The target is a DUF2059 domain-containing protein from Erythrobacter.

Target sequence: MHWIKTLSLAGAALSLPTVGHAQTADLIACMEGGYSEADQATIDRYVSEFSINDDSLAQALGMALGTRLEECAGPDAEEETVILLAQHRFALLSEKGIEASRPDVVEVVRRIDTLLSNEDRARFMKLFSIMVFGDPETGKQSGLNEEDVDWFSNVIIDEPVNGSIEQSEYIGAYLAARVLRETALEQLAPE

Starting minibinder sequence: MKSFEEFKKEIENNGSEALEKIRDEVKELLKNGESIKTAIAYFFIYLLFFLDFAGYKFYKFIFKK

Predicted starting complex, target first:
């Protein structure tokens, strides 16, 4: 059975905000602070020492956020809400970690965000999503044709010279973290 | 829980379905009585693997592999 949320309007009084958006903003804000000194140190280390390969540090981050997730979500929270809040916070901290250690990656993504037309940026993010998540219309993984591959490559990296493997991996990770954060936000507060 | 290599193969084959499966497995951990701390610690290991996979796919895409 779908959850149906009903808003009650009281006469001429101010209406309460819709439960989805206002509650989501409060939950996200709650996760921004309130950590013990030890947990905050773990969060700070995750950001300052971010590594795409450091399973132990990611595990430690999960342990550090766990108590605050319980506090912010409350004792009656649905498991989905807790999981989506955790995903949102993980993604945001991962973005901050990459931003702190890879200004070259941030610059590439800044070019996508600011120099492309809205149409080209939408095309770029669509092709990226197909590459990582698969084409939702065809159900096929990595369904890009050669023209789209060439176009996508030219947006990101100047002719064939100096993109390192590590830089390319961190660009992909940064964009994926953005998708994880935005997806979690959308699913916490669907319209 | 699945081994790391099995999970990596699942991500490589399933894309967006892999993210849903990650979240479903974490829900199952919680339903089976795991603490939130433990379940979220496992979730973040899986999410980091997903970022690693996305980095790998992007690298392969750029270098035509």
């Amino acid at each position: 059975m779908h959850w149906i949320k009903t808003l009650s309007l009281a006469g001429a009084a101010l209406s309460l905000p819709t439960v989805g958006h206002a509650q989501t903003a409060d939950l996200i804000a709650c996760m921004e602070g309130g950590y013990s000194e030890a947990d905050q140190a773990t969060i700070d280390r995750y950001v300052s020492e971010f590594s795409i390969n450091d399973d132990s540090l990611a595990q430690a981050l999960g342990m550090a956020l766990g108590t605050r997730l319980e506090e912010c979500a409350g004792p009656d929270a649905e498991e989905e809400t807790v999981i989506l809040l955790a995903q949102h916070r993980f993604a945001l901290l991962s973005e901050k970690g990459i931003e702190a250690s890879r200004p070259d990656v941030v610059e590439v993504v800044r070019r996508i965000d600011t120099l492309l037309s809205n149409e080209d940026r939408a095309r770029f993010m669509k092709l990226f999503s197909i590459m990582v998540f698969g084409d939702p219309e065809t159900g096929k993984q990595s369904g890009l044709n050669e023209e789209d591959v060439d176009w996508f490559s030219n947006v990101i990296i100047d002719e064939p010279v100096n993109g390192s493997i590590e830089q390319s991996e961190y660009i992909g990770a940064y964009l994926a973290a953005r998708v994880l954060r935005e997806t979690a936000l959308e699913q916490l507060a669907p319209e | 829980m699945k081994s790391f290599e099995e999970f990596k193969k699942e991500i490589e084959n399933n894309g967006s379905e892999a993210l849903e499966k990650i979240r479903d497995e974490v829900k199952e951990l919680l339903k089976n009585g795991e603490s939130i701390k433990t379940a979220i610690a496992y979730f973040f290991i899986y999410l980091l693997f997903f970022l690693d996979f996305a980095g790998y796919k992007f690298y392969k895409f750029i270098f035509k592999k």

All structures and effects described here are predictions from a model, and none has been checked by experiment.

The first variant applies A41T, F44Y and D52I to the starting design, which serves as the parent sequence. In binder helix 3, A41 contacts target Q59 and M63, F44 lies among target A58, L61, G62, L65, A86 and F90, and D52 meets target I52. Predicted affinity is essentially unchanged, and the edits are not kept. T41 and Y44 hydrogen bond to the target backbone at M63 and A86, respectively, while position 52 keeps its contact. The new bonds may only repay the cost of removing water from the hydroxyls.

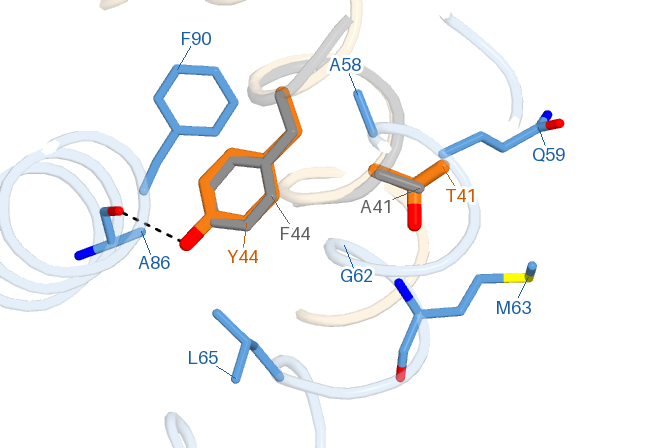
Binder edits F44Y and A41T near target M63, A86 and F90, with old side chains gray, new ones orange and target residues blue. Throughout, dashed lines are the polar contacts of just the one model drawn; the text follows the consensus of the predictions, so the two can differ.

The next variant combines E12I, R23K and F61Y. Binder E12 in helix 1 has no steady partner, R23 in helix 2 contacts target I83 and L84 and hydrogen bonds to Q87 and Q187, and binder F61 in helix 3 rests on target M131, V149 and F152. The combination is computed to be neutral. K23 preserves the hydrogen bonds, and Y61 adds one to the backbone of target L144, so both appear to fill their predecessors' roles.

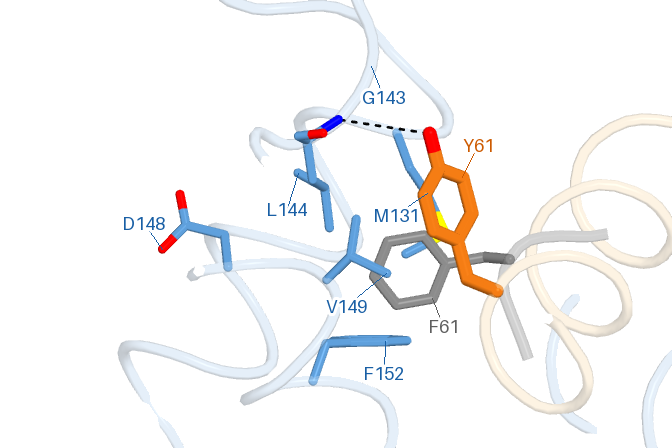
F61Y beside target M131, L144, V149 and F152.

K37Q and K57R replace helix 3 lysines, the former lying against target M63 and G66 and the latter hydrogen bonding to target S142. Predicted affinity holds level. Q37 adds a hydrogen bond to target T67, and R57 switches to the backbone of target M131. Such polar contacts probably earn little because water competes for them.

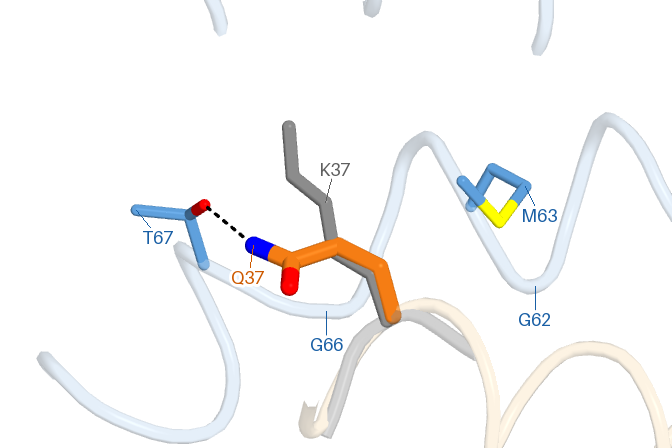
K37Q with target M63, G66 and T67.

R23I, A41N and F44K alter the binder arginine that bonds to target Q87 and Q187, the alanine beside target Q59 and M63, and the ring surrounded by target L61, L65, A86 and F90. Predicted affinity falls sharply. I23 retains only target I83, N41 only M63, and K44 loses L61, L65 and A86. A charge in this hydrophobic pocket is the likeliest cause, although the edits are not separated.

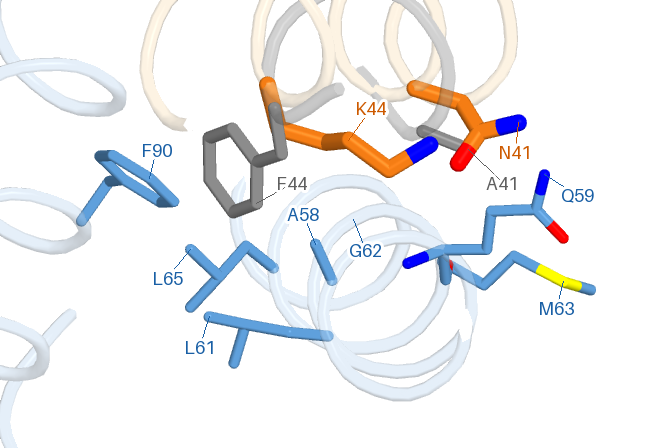
F44K and A41N among target L61, M63, L65 and F90.

Another variant carries K31Y, G55V and I62T. Binder K31 in helix 2 contacts target E79, while in helix 3 G55 only grazes target S168, E169, G172 and A173, and I62 meets target I157. There is no appreciable predicted gain or loss. V55 reaches target I52, E169 and A173, Y31 largely leaves E79, and T62 trades its nonpolar contact for a hydrogen bond to target S168. The added and lost packing may cancel.

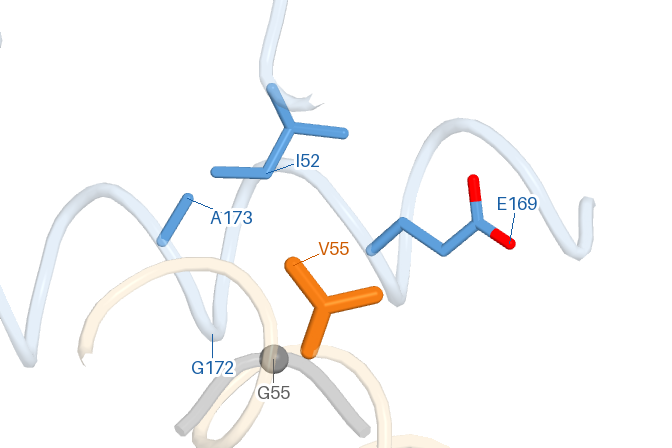
G55V with target I52, E169, G172 and A173.

E12A changes a binder residue with no steady contact, and L48V shortens a helix 3 leucine that touches target F50, I52, D54, A58 and F90. The pair leaves predicted affinity about where it was. A12 brushes target Q141, and V48 loses the aromatic partners but contacts target I52, D55 and A58. A smaller hydrophobic residue apparently suffices here.

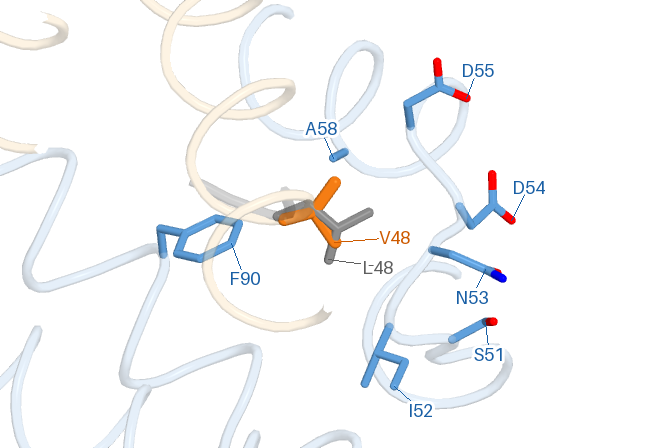
L48V near target I52, D55, A58 and F90.

In helix 3, I36V trims a residue lying on target G66 and E70, and A54D puts a carboxylate where alanine touches target V132. The computed effect is negligible. Both keep their partners, with V36 adding target L69 and D54 adding target A176. The contacts do not explain why a charge is tolerated among these nonpolar neighbors.

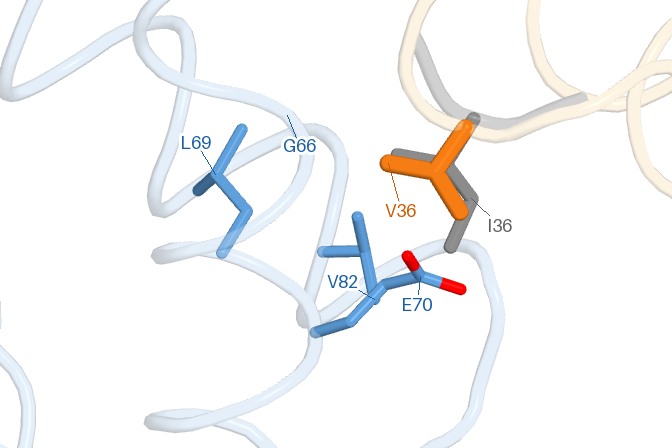
I36V beside target G66, L69, E70 and V82.

E12F and K37R revisit the unengaged helix 1 glutamate and the binder lysine over target M63 and G66. Predicted affinity is similar to that of the parent sequence. F12 finds no stable partner, and R37 adds a hydrogen bond to the backbone of target M63. Lysine, glutamine and arginine seem interchangeable at position 37, perhaps because each lays methylene groups on the same surface.

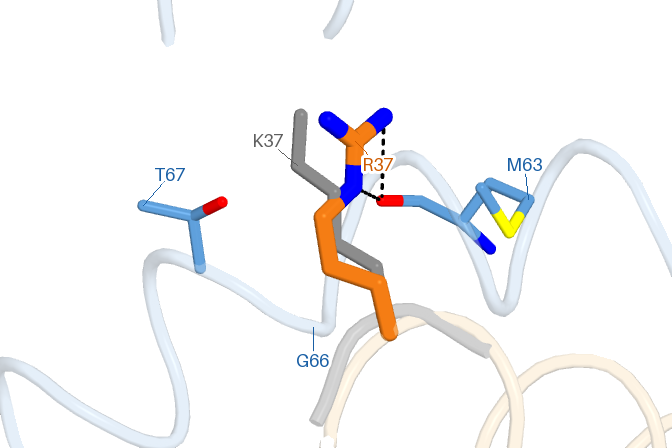
K37R with target M63, G66 and T67.

L47I, L51H and F61W all lie in helix 3. Binder L47 contacts target Q87 and F90, L51 contacts target F90, A176 and A177, and F61 sits on target M131, V149 and F152. The set is computed to be unfavorable. I47 loses Q87, H51 hydrogen bonds to target S94 but leaves A176, and W61 extends to target L127, F128 and L144. Burying a polar imidazole or accommodating a bulky indole may cost more than the new contacts return.

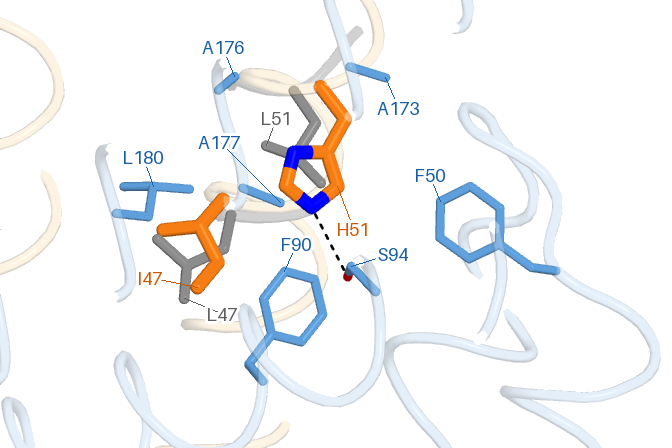
L51H and L47I among target F50, F90, S94, A176 and A177.

The edits N14G, F49N and Y59F affect a helix 1 asparagine that skims target Q141, a helix 3 phenylalanine against target D55, and a helix 3 tyrosine on target I165 and S168. Predicted affinity hardly moves. G14 stays peripheral, N49 hydrogen bonds to D55, and F59 keeps the tyrosine's partners. Neither the ring at 49 nor the hydroxyl at 59 appears essential.

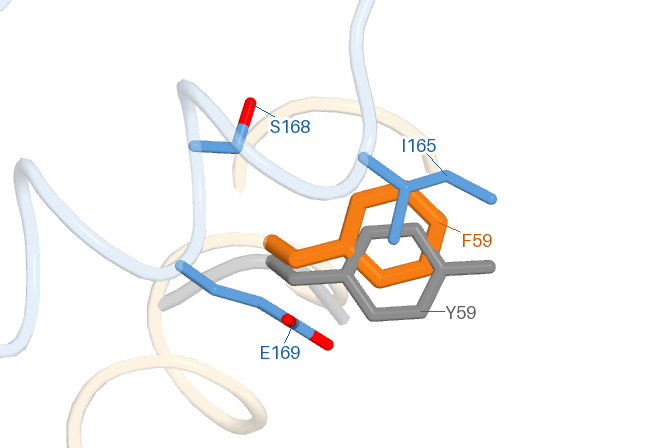
Y59F against target I165, S168 and E169.

L19Y, I36A and A54V come next. Binder L19 in helix 2 touches target L180, I36 touches target G66 and E70, and A54 touches target V132. The predicted result is a tie with the parent sequence. Y19 gains a hydrogen bond to target Q87 as binder R23 loses its own, which may be an even exchange. A36 keeps its contacts, and V54 adds target F128 and A176 without evident benefit.

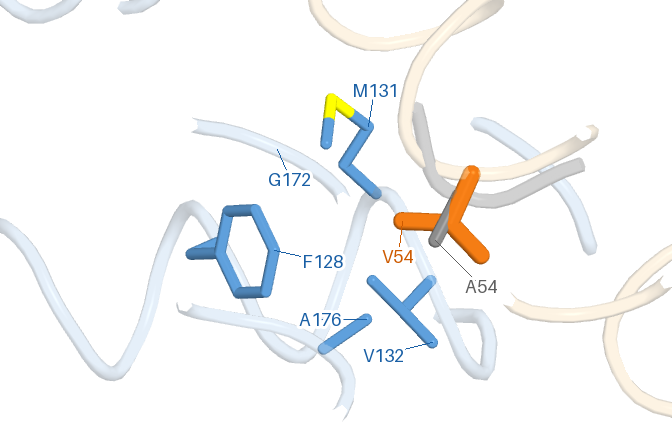
A54V near target F128, V132 and A176.

N14R, at the binder's marginal contact with target Q141, is combined with F58L and F61M. Binder F58 in helix 3 is enclosed by target F128, M131, F152, I156, S168, I171 and G172, and F61 shares M131 and F152. Predicted affinity is about the same. R14 has no steady partner, L58 loses target F128, I156 and S168, and M61 keeps the ring's contacts. Hydrophobic character may matter more here than aromaticity.

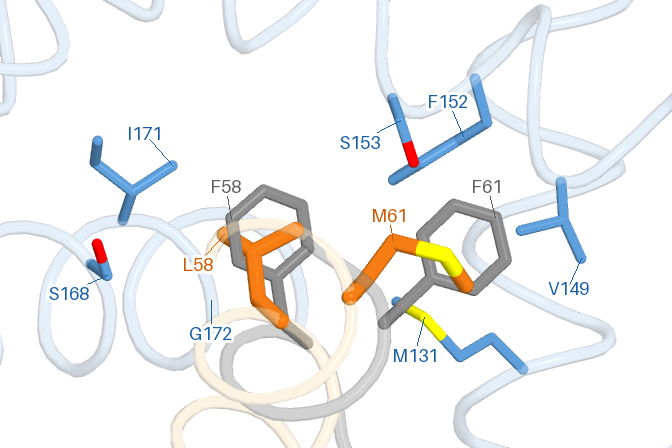
F58L and F61M with target M131, V149, F152 and I171.

F50N, L51D and F58Y change the helix 3 phenylalanine on target F133 and L180, the leucine on target F90, A176 and A177, and the ring between target F128 and F152. The predicted loss is large. N50 scarcely reaches F133, D51 retains only A176, and Y58 loses target M131 and F152. All three edits bring polar groups to nonpolar surfaces, which probably sacrifices packing and adds a desolvation cost, but their individual shares are unknown.

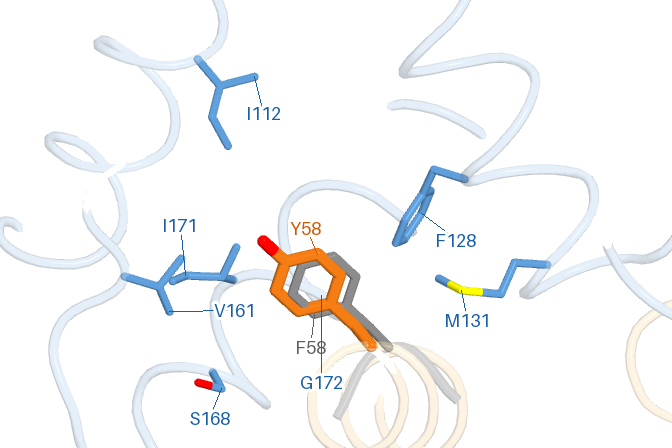
F58Y among target F128, M131, S168 and I171.

R23A removes the binder side chain that spans target I83, L84, Q87 and Q187, and F53L replaces a helix 3 ring in faint contact with target V132. Together they are computed to be neutral. A23 only grazes I83, and L53 has no steady contact. The arginine's hydrogen bonds thus look dispensable, which supports F44K as the main suspect in the earlier variant containing R23I.

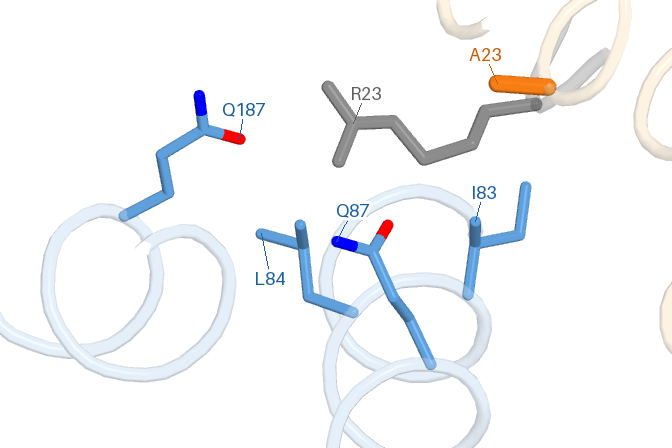
R23A with target I83, L84, Q87 and Q187.

I36V, D52K and F53H are made in the still unaltered parent sequence, where I36 lies on target G66 and E70, D52 on target I52, and F53 just within reach of target V132. Predicted affinity rises, and this variant becomes the parent sequence. V36 adds target L69, K52 hydrogen bonds to N53 in a target loop, and H53 brushes target Q141. Lysine may suit a loop bearing target D54 and D55 better than aspartate does. I36V also appeared in a neutral variant, but no edit is isolated.

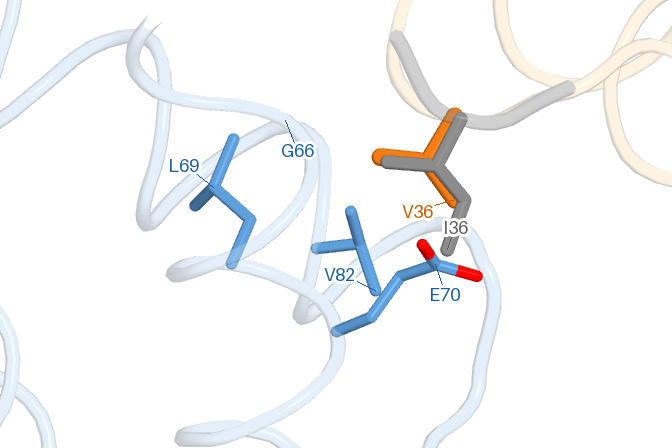
I36V near target G66, L69, E70 and V82.

On this background, A54G removes the methyl group touching target V132, and K65R replaces the binder's C-terminal lysine, which has no steady contact. The result is a predicted gain, and both edits join the parent sequence. R65 hydrogen bonds to target S153 and lies against I157. G54 makes only glancing contacts, while binder L47 gains target L180 and binder F50 gains target A176. The new terminal anchor or closer seating of helix 3 could be responsible, although the earlier tolerance of valine and aspartate argues against simple crowding at 54.

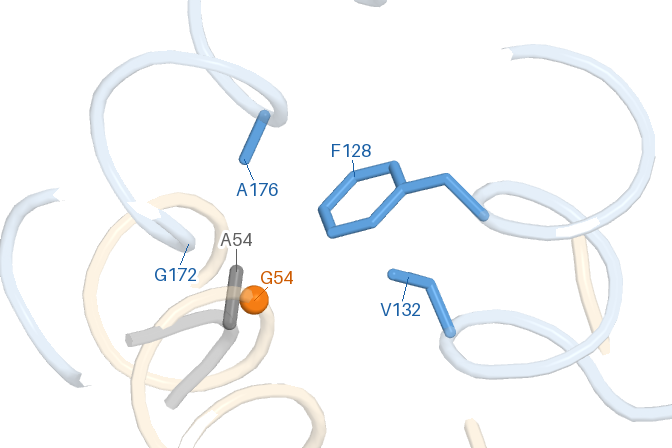
A54G beside target F128, V132, G172 and A176.

K27V, F61W and I62L are then applied. Binder K27 in helix 2 touches target E79 and forms a salt bridge with E80, F61 contacts target M131, V149, F152 and S153, and I62 now meets target I156. Predicted affinity is lower, so the parent sequence stands. V27 cannot form the salt bridge, W61 loses V149 and S153, and L62 makes only weak contacts. Any of these could contribute, though tryptophan at 61 in a second unfavorable variant suggests that it fits poorly.

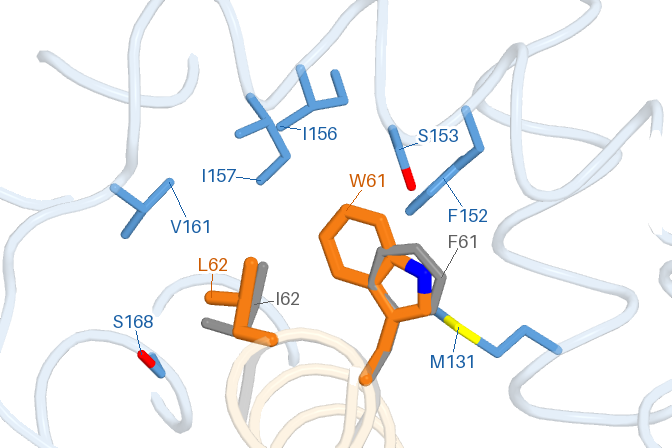
F61W and I62L near target M131, F152, S153, I156 and I157.

The best design overall carries I36V, D52K, F53H, A54G and K65R, and has a confidently modelled interface and higher predicted affinity than the start.

Final sequence: MKSFEEFKKEIENNGSEALEKIRDEVKELLKNGESVKTAIAYFFIYLLFFLKHGGYKFYKFIFKR

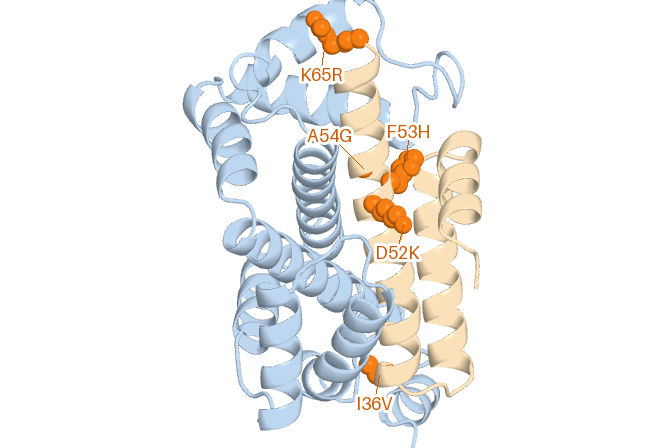
The final complex, with the target pale blue, the binder pale orange and side chains that differ from the start as orange spheres.

The predictions favor a binder whose helix 3 presents a continuous hydrophobic face. Binder I40, F43, F44, L47 and L48 cover the region around target A86 and F90, binder F50 and L51 cover target F133, A176 and L180, and binder F58 and F61 flank target F152. Valine at 48, leucine at 58, methionine at 61 and tyrosine at 44 or 61 are tolerated. Around this core, the favored combinations are V36 with K52 and H53, and G54 with R65, which place long basic side chains near target N53 and S153.

Binder positions 12, 23 and 37 accept varied residues, and an extra hydrogen bond often brings no predicted gain. Although the evidence comes from combined edits, the predictions argue against charged or strongly polar residues at binder positions 44, 50 and 51 and, more tentatively, against tryptophan at 61 or removing the salt bridge between binder K27 and target E80.